# Fitting a minibinder to TsaB, swap by swap

This site on the bacterial tRNA threonylcarbamoyladenosine biosynthesis protein TsaB mixes oily and charged chemistry. Aromatic and aliphatic side chains lie beside arginines, lysines and acids, so a binder has to cover the greasy surface without cutting unpaired charges off from water.

The target, from Pseudomonadota: MKILSLDVSGNYSSISMLNDDEVNTFTQTHDRKDRPDWDKLFSSIGFDSTKDFDNLDGMAFARGPGSYTALRITASFLKAIAEVKKLPLIAISNLESIAHEASNWIDKIETKIYVAIEADTNESYFCSYQKNDHQLNPISAEGLLQMEELSDLLNKDDCYFAGTGWPKAVENNPQFLSQALGSAEPIATIAKTRLETGEIFLPENANPVYLKTPDYKKS

The starting 87-residue minibinder: MKIVAEEDDDEDYIRVLIDTEEGKIEFSFIDKNDGSAFRIEFDRKNNKVELDFANDEFRNEKRFFVRFFEGSGLLTDEIIEALKRLV

Backbone model:
Amino acid sequence: MKILSLDVSGNYSSISMLNDDEVNTFTQTHDRKDRPDWDKLFSSIGFDSTKDFDNLDGMAFARGPGSYTALRITASFLKAIAEVKKLPLIAISNLESIAHEASNWIDKIETKIYVAIEADTNESYFCSYQKNDHQLNPISAEGLLQMEELSDLLNKDDCYFAGTGWPKAVENNPQFLSQALGSAEPIATIAKTRLETGEIFLPENANPVYLKTPDYKKS
Amino acid sequence: MKIVAEEDDDEDYIRVLIDTEEGKIEFSFIDKNDGSAFRIEFDRKNNKVELDFANDEFRNEKRFFVRFFEGSGLLTDEIIEALKRLV
């Protein structure tokens, strides 16, 4: 099964090509307002022409939360490609992606994972997940938490913390999984699992999610 | 004809329209904050190609889209050769 995935919802642009059990991932860091270098991303996985898309079984992208402009352009490109090439297209939460990556660092069969992604100075995008063996299920809706609420969560036992949206004190917390940084790789892995269920993923249903309305006017 | 993406709010305008039977592809984007924009239109029925870019910031998107649609089967060889000269 061949799956292409993209994650451009933060201060990085990441592409992954999953081919059965092998994965090739490239990540480039940049400012949050920058757009992906499409040529660099696709050349990193050996894509030099549009014919390379003919061999895919599906595509996926990180739907946010994150930078709205880059996400909208990415989603629109992939929807156009998926429509023309008649490919499944799967939109996957960045919070879920980080939780999935974090789970790989946890030996416990049953525990909780709290994920936060930086949104603004005093708030982060947040979701919590119940880990049961190899399965993750959200416990909460995706939303925004204030930094004070995030700080209070750091006092909890029998759980783990992941993502860039925590107060600095998290760096010294032994429950913090610092290796779960986010990339296109967990996106491809989750997408493979979903496609293997036989579920149908129409491009028209693969949409970004906006947890905070952008401030287009500063006055 | 199918609109596969459409957003029009205070920040952005995006519209992607695809008609595989007519061979029409349109991708329009405007960043309403700084006015940067691109528009890509292929129309096989009318033998039309249009590539409009407000600045060089969309150079990578331009190159990527042209290469992608070359393999789509929606364009004639004449249009493909014209696109290579424009990119």

Every structure and binding outcome here was predicted by computer, and none was measured. Each mutant was made from the best design so far, the incumbent, and compared with it.

## 1. I3A

I3A was predicted to weaken binding. Ile3, in the binder's first strand, had no stable contact with TsaB, and the mutant could not be placed reliably, so the contacts did not explain the loss.

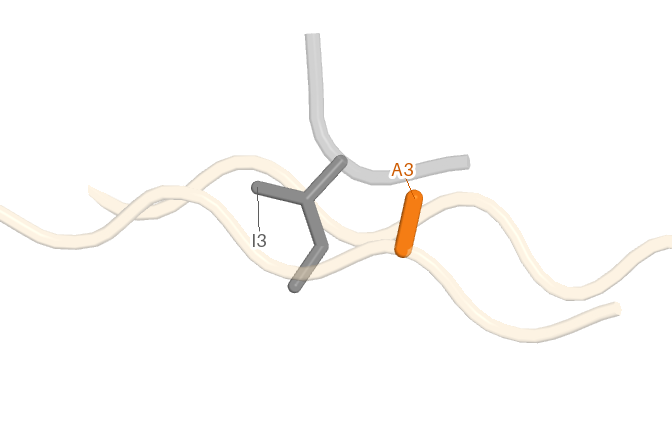
I3A overlaid on the incumbent's pose, with the old side chain gray and the new one orange; target residues, blue in close-ups, are too distant to appear. In every panel, a dashed line is a polar contact in that particular model; only those that persist from model to model count as bonds in the text.

## 2. E61P

With E61P, computed binding went down sharply. Glu61, in the binder's first helix, had formed a salt bridge with the target's Arg35 and rested against its Trp38. No dependable pose emerged. Proline lacks both the charge and a backbone NH, so it may have disrupted salt bridge and helix together.

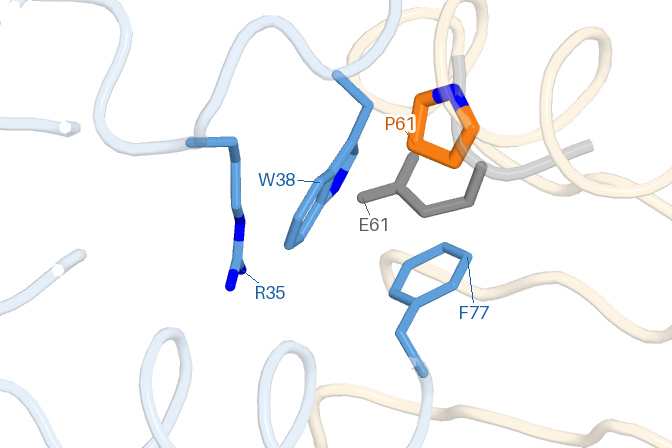
E61P beside the target's Arg35, Trp38 and Phe77.

## 3. E11K, E61R and G71W

Together, E11K, E61R and G71W came out far behind in the prediction, with no convincing placement. The binder's loop residue Glu11 had grazed the target's Arg72, and its Glu61 had paired with target Arg35, so both swaps risked charge repulsion. Tryptophan added bulk where the binder's helical Gly71 had made backbone hydrogen bonds to target Thr50 and Lys85. Any of these could have been responsible.

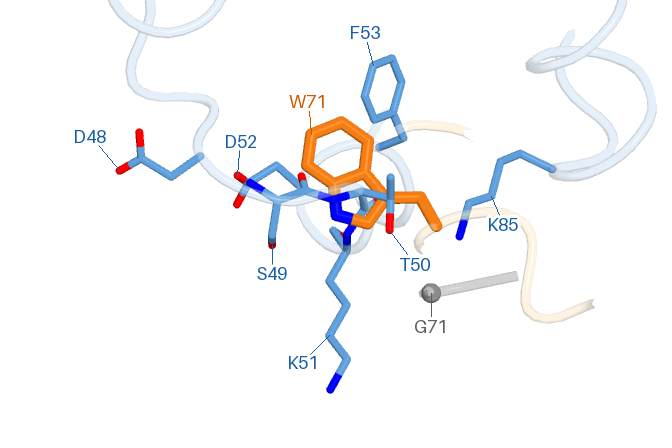
G71W overlaid on the incumbent's pose, near target residues including Ser49, Thr50, Phe53 and Lys85.

## 4. I3A, D56E and F68M

The combination of I3A, D56E and F68M was predicted to strengthen binding greatly and became the incumbent. In the binder's helix, Phe68 had leaned on target Thr50 and Ile81. The more flexible Met68 lay against target Asp48, Ser49, Thr50 and Phe53, still hydrogen-bonding to Thr50 through its backbone.

The pose shifted, and the binder's Ala3 met target Ala80 and Glu83, while its Lys2 lost salt bridges to target Glu83 and Glu204. Binder position 56, also helical, made no lasting contact before or after. No single swap could be credited, though I3A had lost alone, which suggested that its companions mattered.

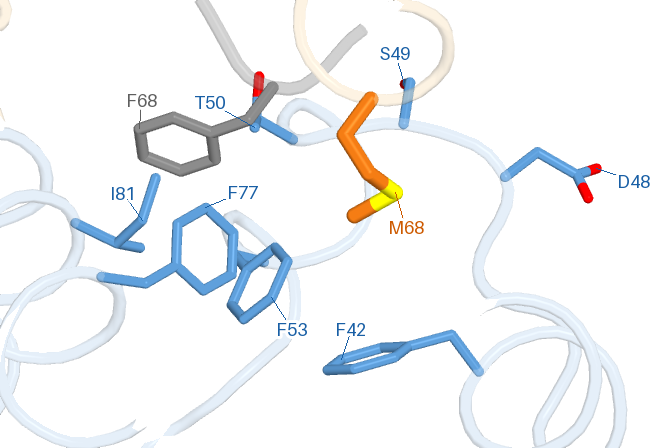
F68M among target residues including Asp48, Ser49, Thr50, Phe53 and Ile81.

## 5. A3R, E61L and R63L

Predicted affinity was much lower with A3R, E61L and R63L. The binder moved, and its Arg3 lost alanine's fit against target Ala80 and Glu83. On its helix, Leu61 still touched target Trp38 but could not pair with Arg35, while Leu63 gave up a salt bridge to target Asp39. Both the added bulk and the missing charges may have contributed.

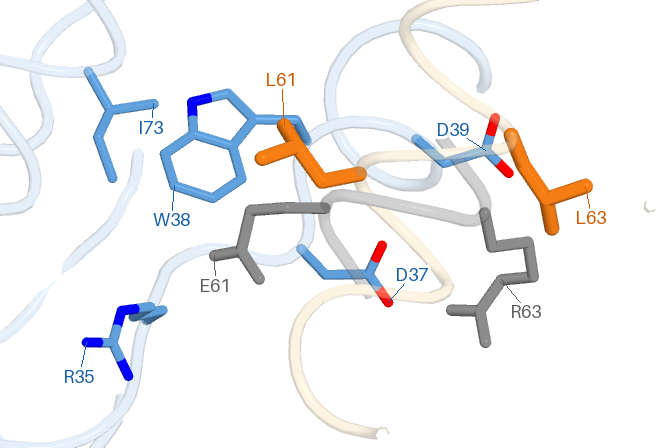
E61L and R63L near target residues including Arg35, Trp38 and Asp39.

## 6. L74I

L74I was predicted to diminish binding severely. Leu74, in a binder loop, had no persistent target contact, and the mutant's position was uncertain. Branching nearer the backbone might have strained the loop, but the contacts offered no explanation.

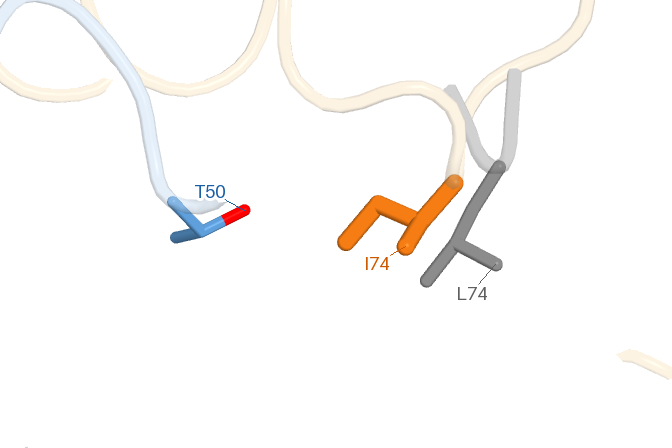
L74I overlaid on the incumbent's pose, with the target's Thr50.

## 7. F65A

F65A fell far behind in the prediction. The binder's helical Phe65 had nestled against target Ile73 and Phe77, and without its ring no trustworthy complex emerged. Alanine was probably too small to cover this hydrophobic patch.

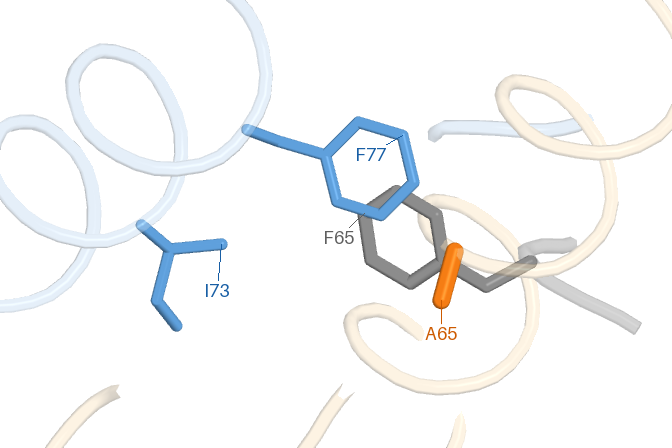
F65A with the target's Ile73 and Phe77.

## 8. M1F, R67M and M68A

Computed binding dropped steeply with M1F, R67M and M68A. The binder's terminal Met1 had touched target Val84 and Lys86, its Arg67 had paired with target Asp39, and its Met68 had covered the region around target Thr50. Losing charge and packing from the helix was a plausible cause, but the pose was unresolved and the swaps could not be separated.

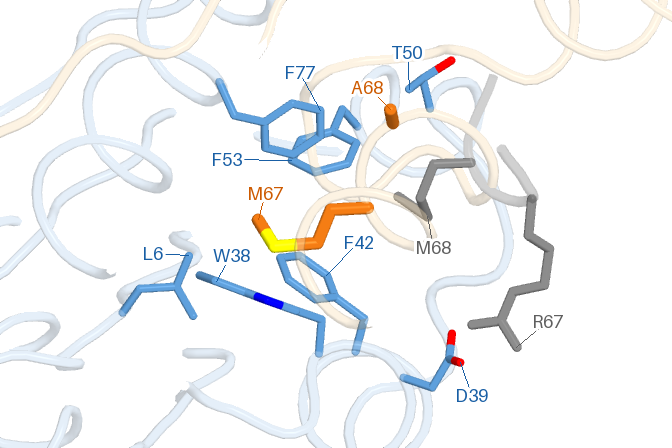
M68A and R67M overlaid on the incumbent's pose, near target residues including Asp39, Phe42, Thr50 and Phe53.

## 9. R67K

R67K gave a much lower predicted affinity. Arg67, on the binder's helix, had bridged to target Asp39, whereas lysine paired with target Asp48 and hydrogen-bonded to Ser43. The binder's Phe27 also lost touch with target Phe77. Positive charge alone was apparently insufficient, and arginine's reach and forked tip may have suited Asp39 better.

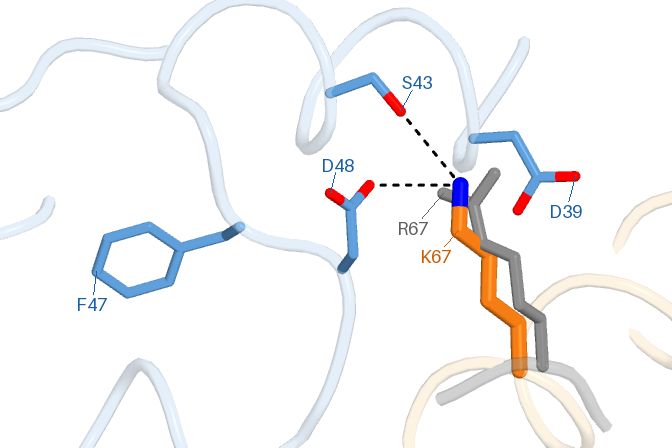
R67K with the target's Asp39, Ser43, Phe47 and Asp48.

## 10. D31E, F58Q and E61L

The swaps D31E, F58Q and E61L were predicted to weaken binding greatly. Glu31, in the binder's third strand, gained a salt bridge to target Arg35. On the binder's helix, however, Gln58 only brushed the arginine that Phe58 had pressed against. Its Leu61 touched target Trp38 and Ile73 but lost glutamate's salt bridge to Arg35 and hydrogen bond to Trp38. The new charge pair seemingly could not compensate.

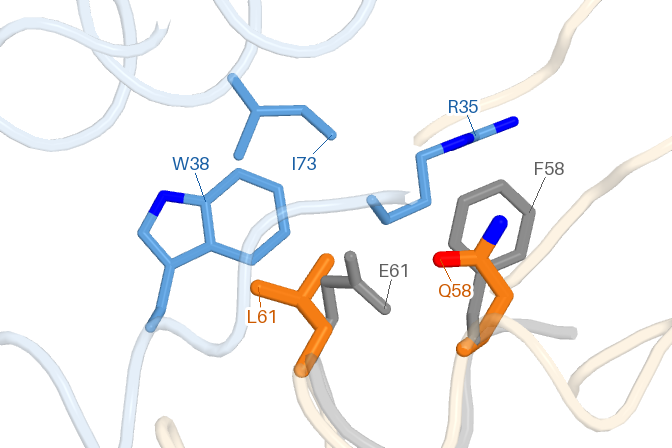
E61L and F58Q with the target's Arg35, Trp38 and Ile73.

## 11. E61P

Tried on the newer incumbent, E61P came out far behind in the prediction. It removed the binder glutamate that bonded to target Arg35 and Trp38 and again yielded no reliable pose, consistent with proline disturbing the helix in either background.

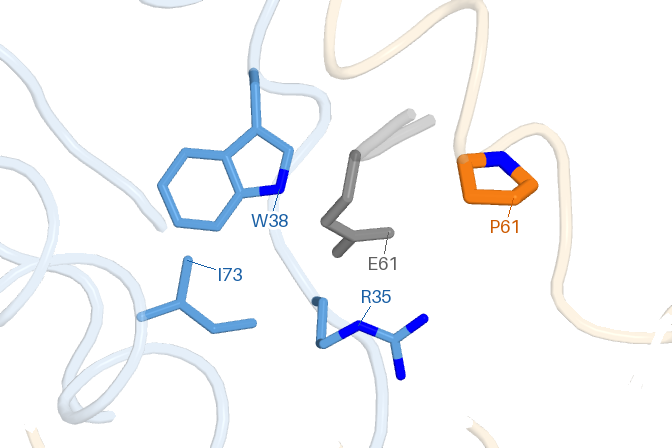
E61P overlaid on the incumbent's pose, with the target's Arg35, Trp38 and Ile73.

## 12. G71L

G71L was predicted to boost binding and was carried forward. The binder's Gly71 had offered just a backbone hydrogen bond to target Ser49, while leucine reached from the helix to target Phe42, Phe47, Asp48 and Ser49. The added hydrophobic burial probably outweighed losses elsewhere, including the salt bridge from binder Glu57 to target Arg35. Tryptophan here, in mutant 3, may have been too large or been undone by the accompanying swaps.

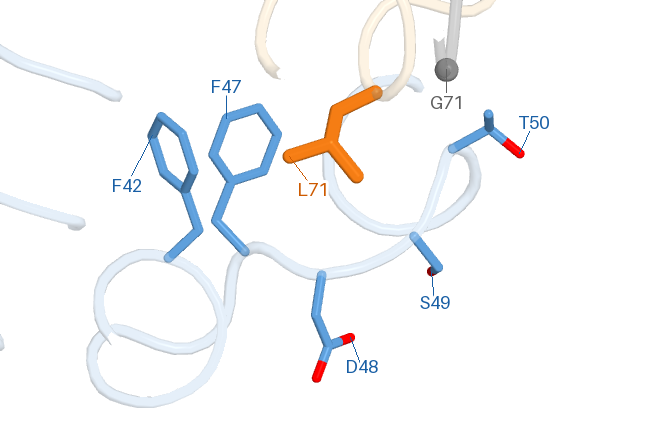
G71L, with the old binder overlaid on the new pose, beside the target's Phe42, Phe47, Asp48, Ser49 and Thr50.

## 13. S72A

With S72A, computed binding went down. Serine and alanine at this binder helix position both touched target Phe53 and made a backbone hydrogen bond to target Lys85, leaving the difference unexplained.

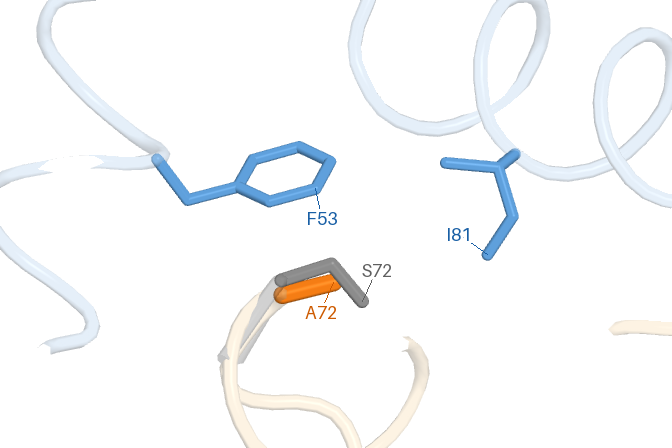
S72A with the target's Phe53 and Ile81.

## 14. D12S, R63K and F65A

Predicted affinity was far lower for D12S, R63K and F65A. In the binder's second strand, Ser12 traded a salt bridge to target Arg72 and a hydrogen bond to Thr69 for hydrogen bonds to target Tyr68 and Arg72. On the binder's helix, Lys63 scarcely reached arginine's former partner, target Asp39, and Ala65 kept target Phe77 but lost Ile73. F65A had been costly alone, making it a likely contributor.

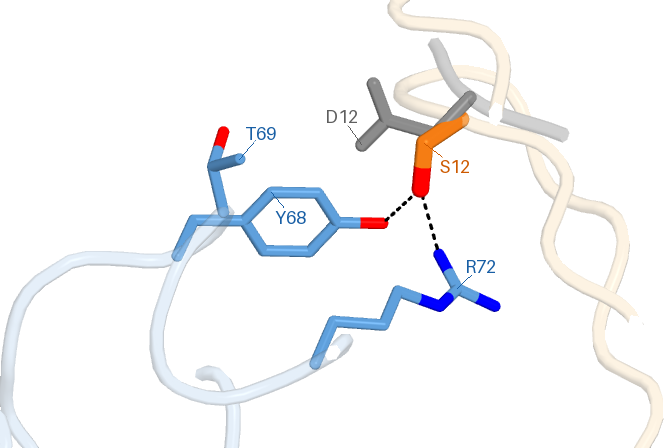
D12S with the target's Tyr68, Thr69 and Arg72.

## 15. F69L

F69L was predicted to diminish binding sharply. The binder's helical Phe69 had sat against target Phe77 and Ile81, which leucine merely skimmed, and the salt bridge from binder Arg63 to target Asp39 disappeared. The position seemed to need the ring's size as well as its oiliness.

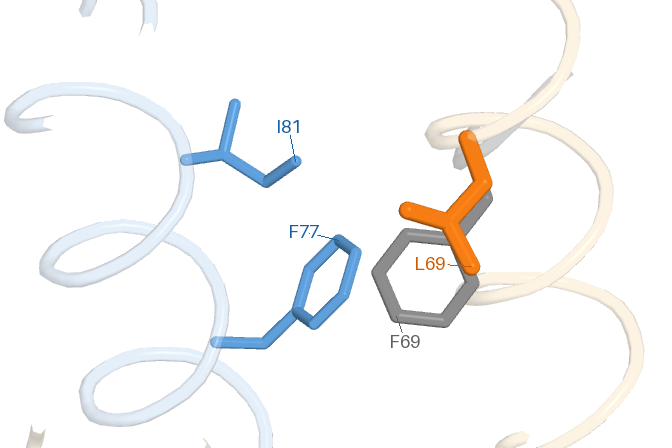
F69L with the target's Phe77 and Ile81.

## What TsaB wants from a binder

The best design was mutant 12, which carried I3A, D56E, F68M and G71L and came out far ahead of the start in the prediction, with a confidently modelled interface.

Its sequence: MKAVAEEDDDEDYIRVLIDTEEGKIEFSFIDKNDGSAFRIEFDRKNNKVELDFANEEFRNEKRFFVRMFELSGLLTDEIIEALKRLV

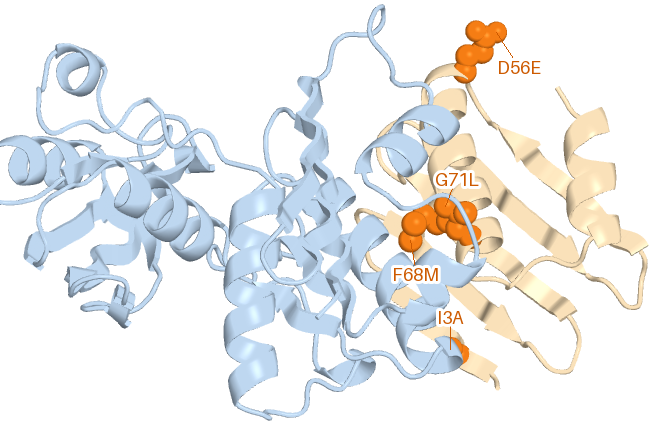
The final complex, with the target pale blue, the binder pale orange and side chains that differ from the start as orange spheres.

The predictions favored a binder helix with a substantial hydrophobic face: aromatic Phe65 and Phe69 around target Phe77, Phe64 against target Trp38, and Met68 and Leu71 against target Phe42 and Phe47. Alongside it, the binder's strands laid Ile14, Val16, Ile18, Phe27 and Phe29 along the target helix spanning Thr69 to Val84. Alanine at binder position 3 came out ahead only in combination.

Around that core, the predictions favored matched charges, with binder Arg63 and Arg67 facing target Asp39, and binder Glu7, Asp9 and Asp12 facing target Arg72. They also favored keeping the binder's Glu61, Ser72 and Leu74, although the final contacts did not fully explain why. The changes they argued against were proline in the helix, smaller replacements for its aromatic rings, and lysine or neutral side chains in place of its interface arginines.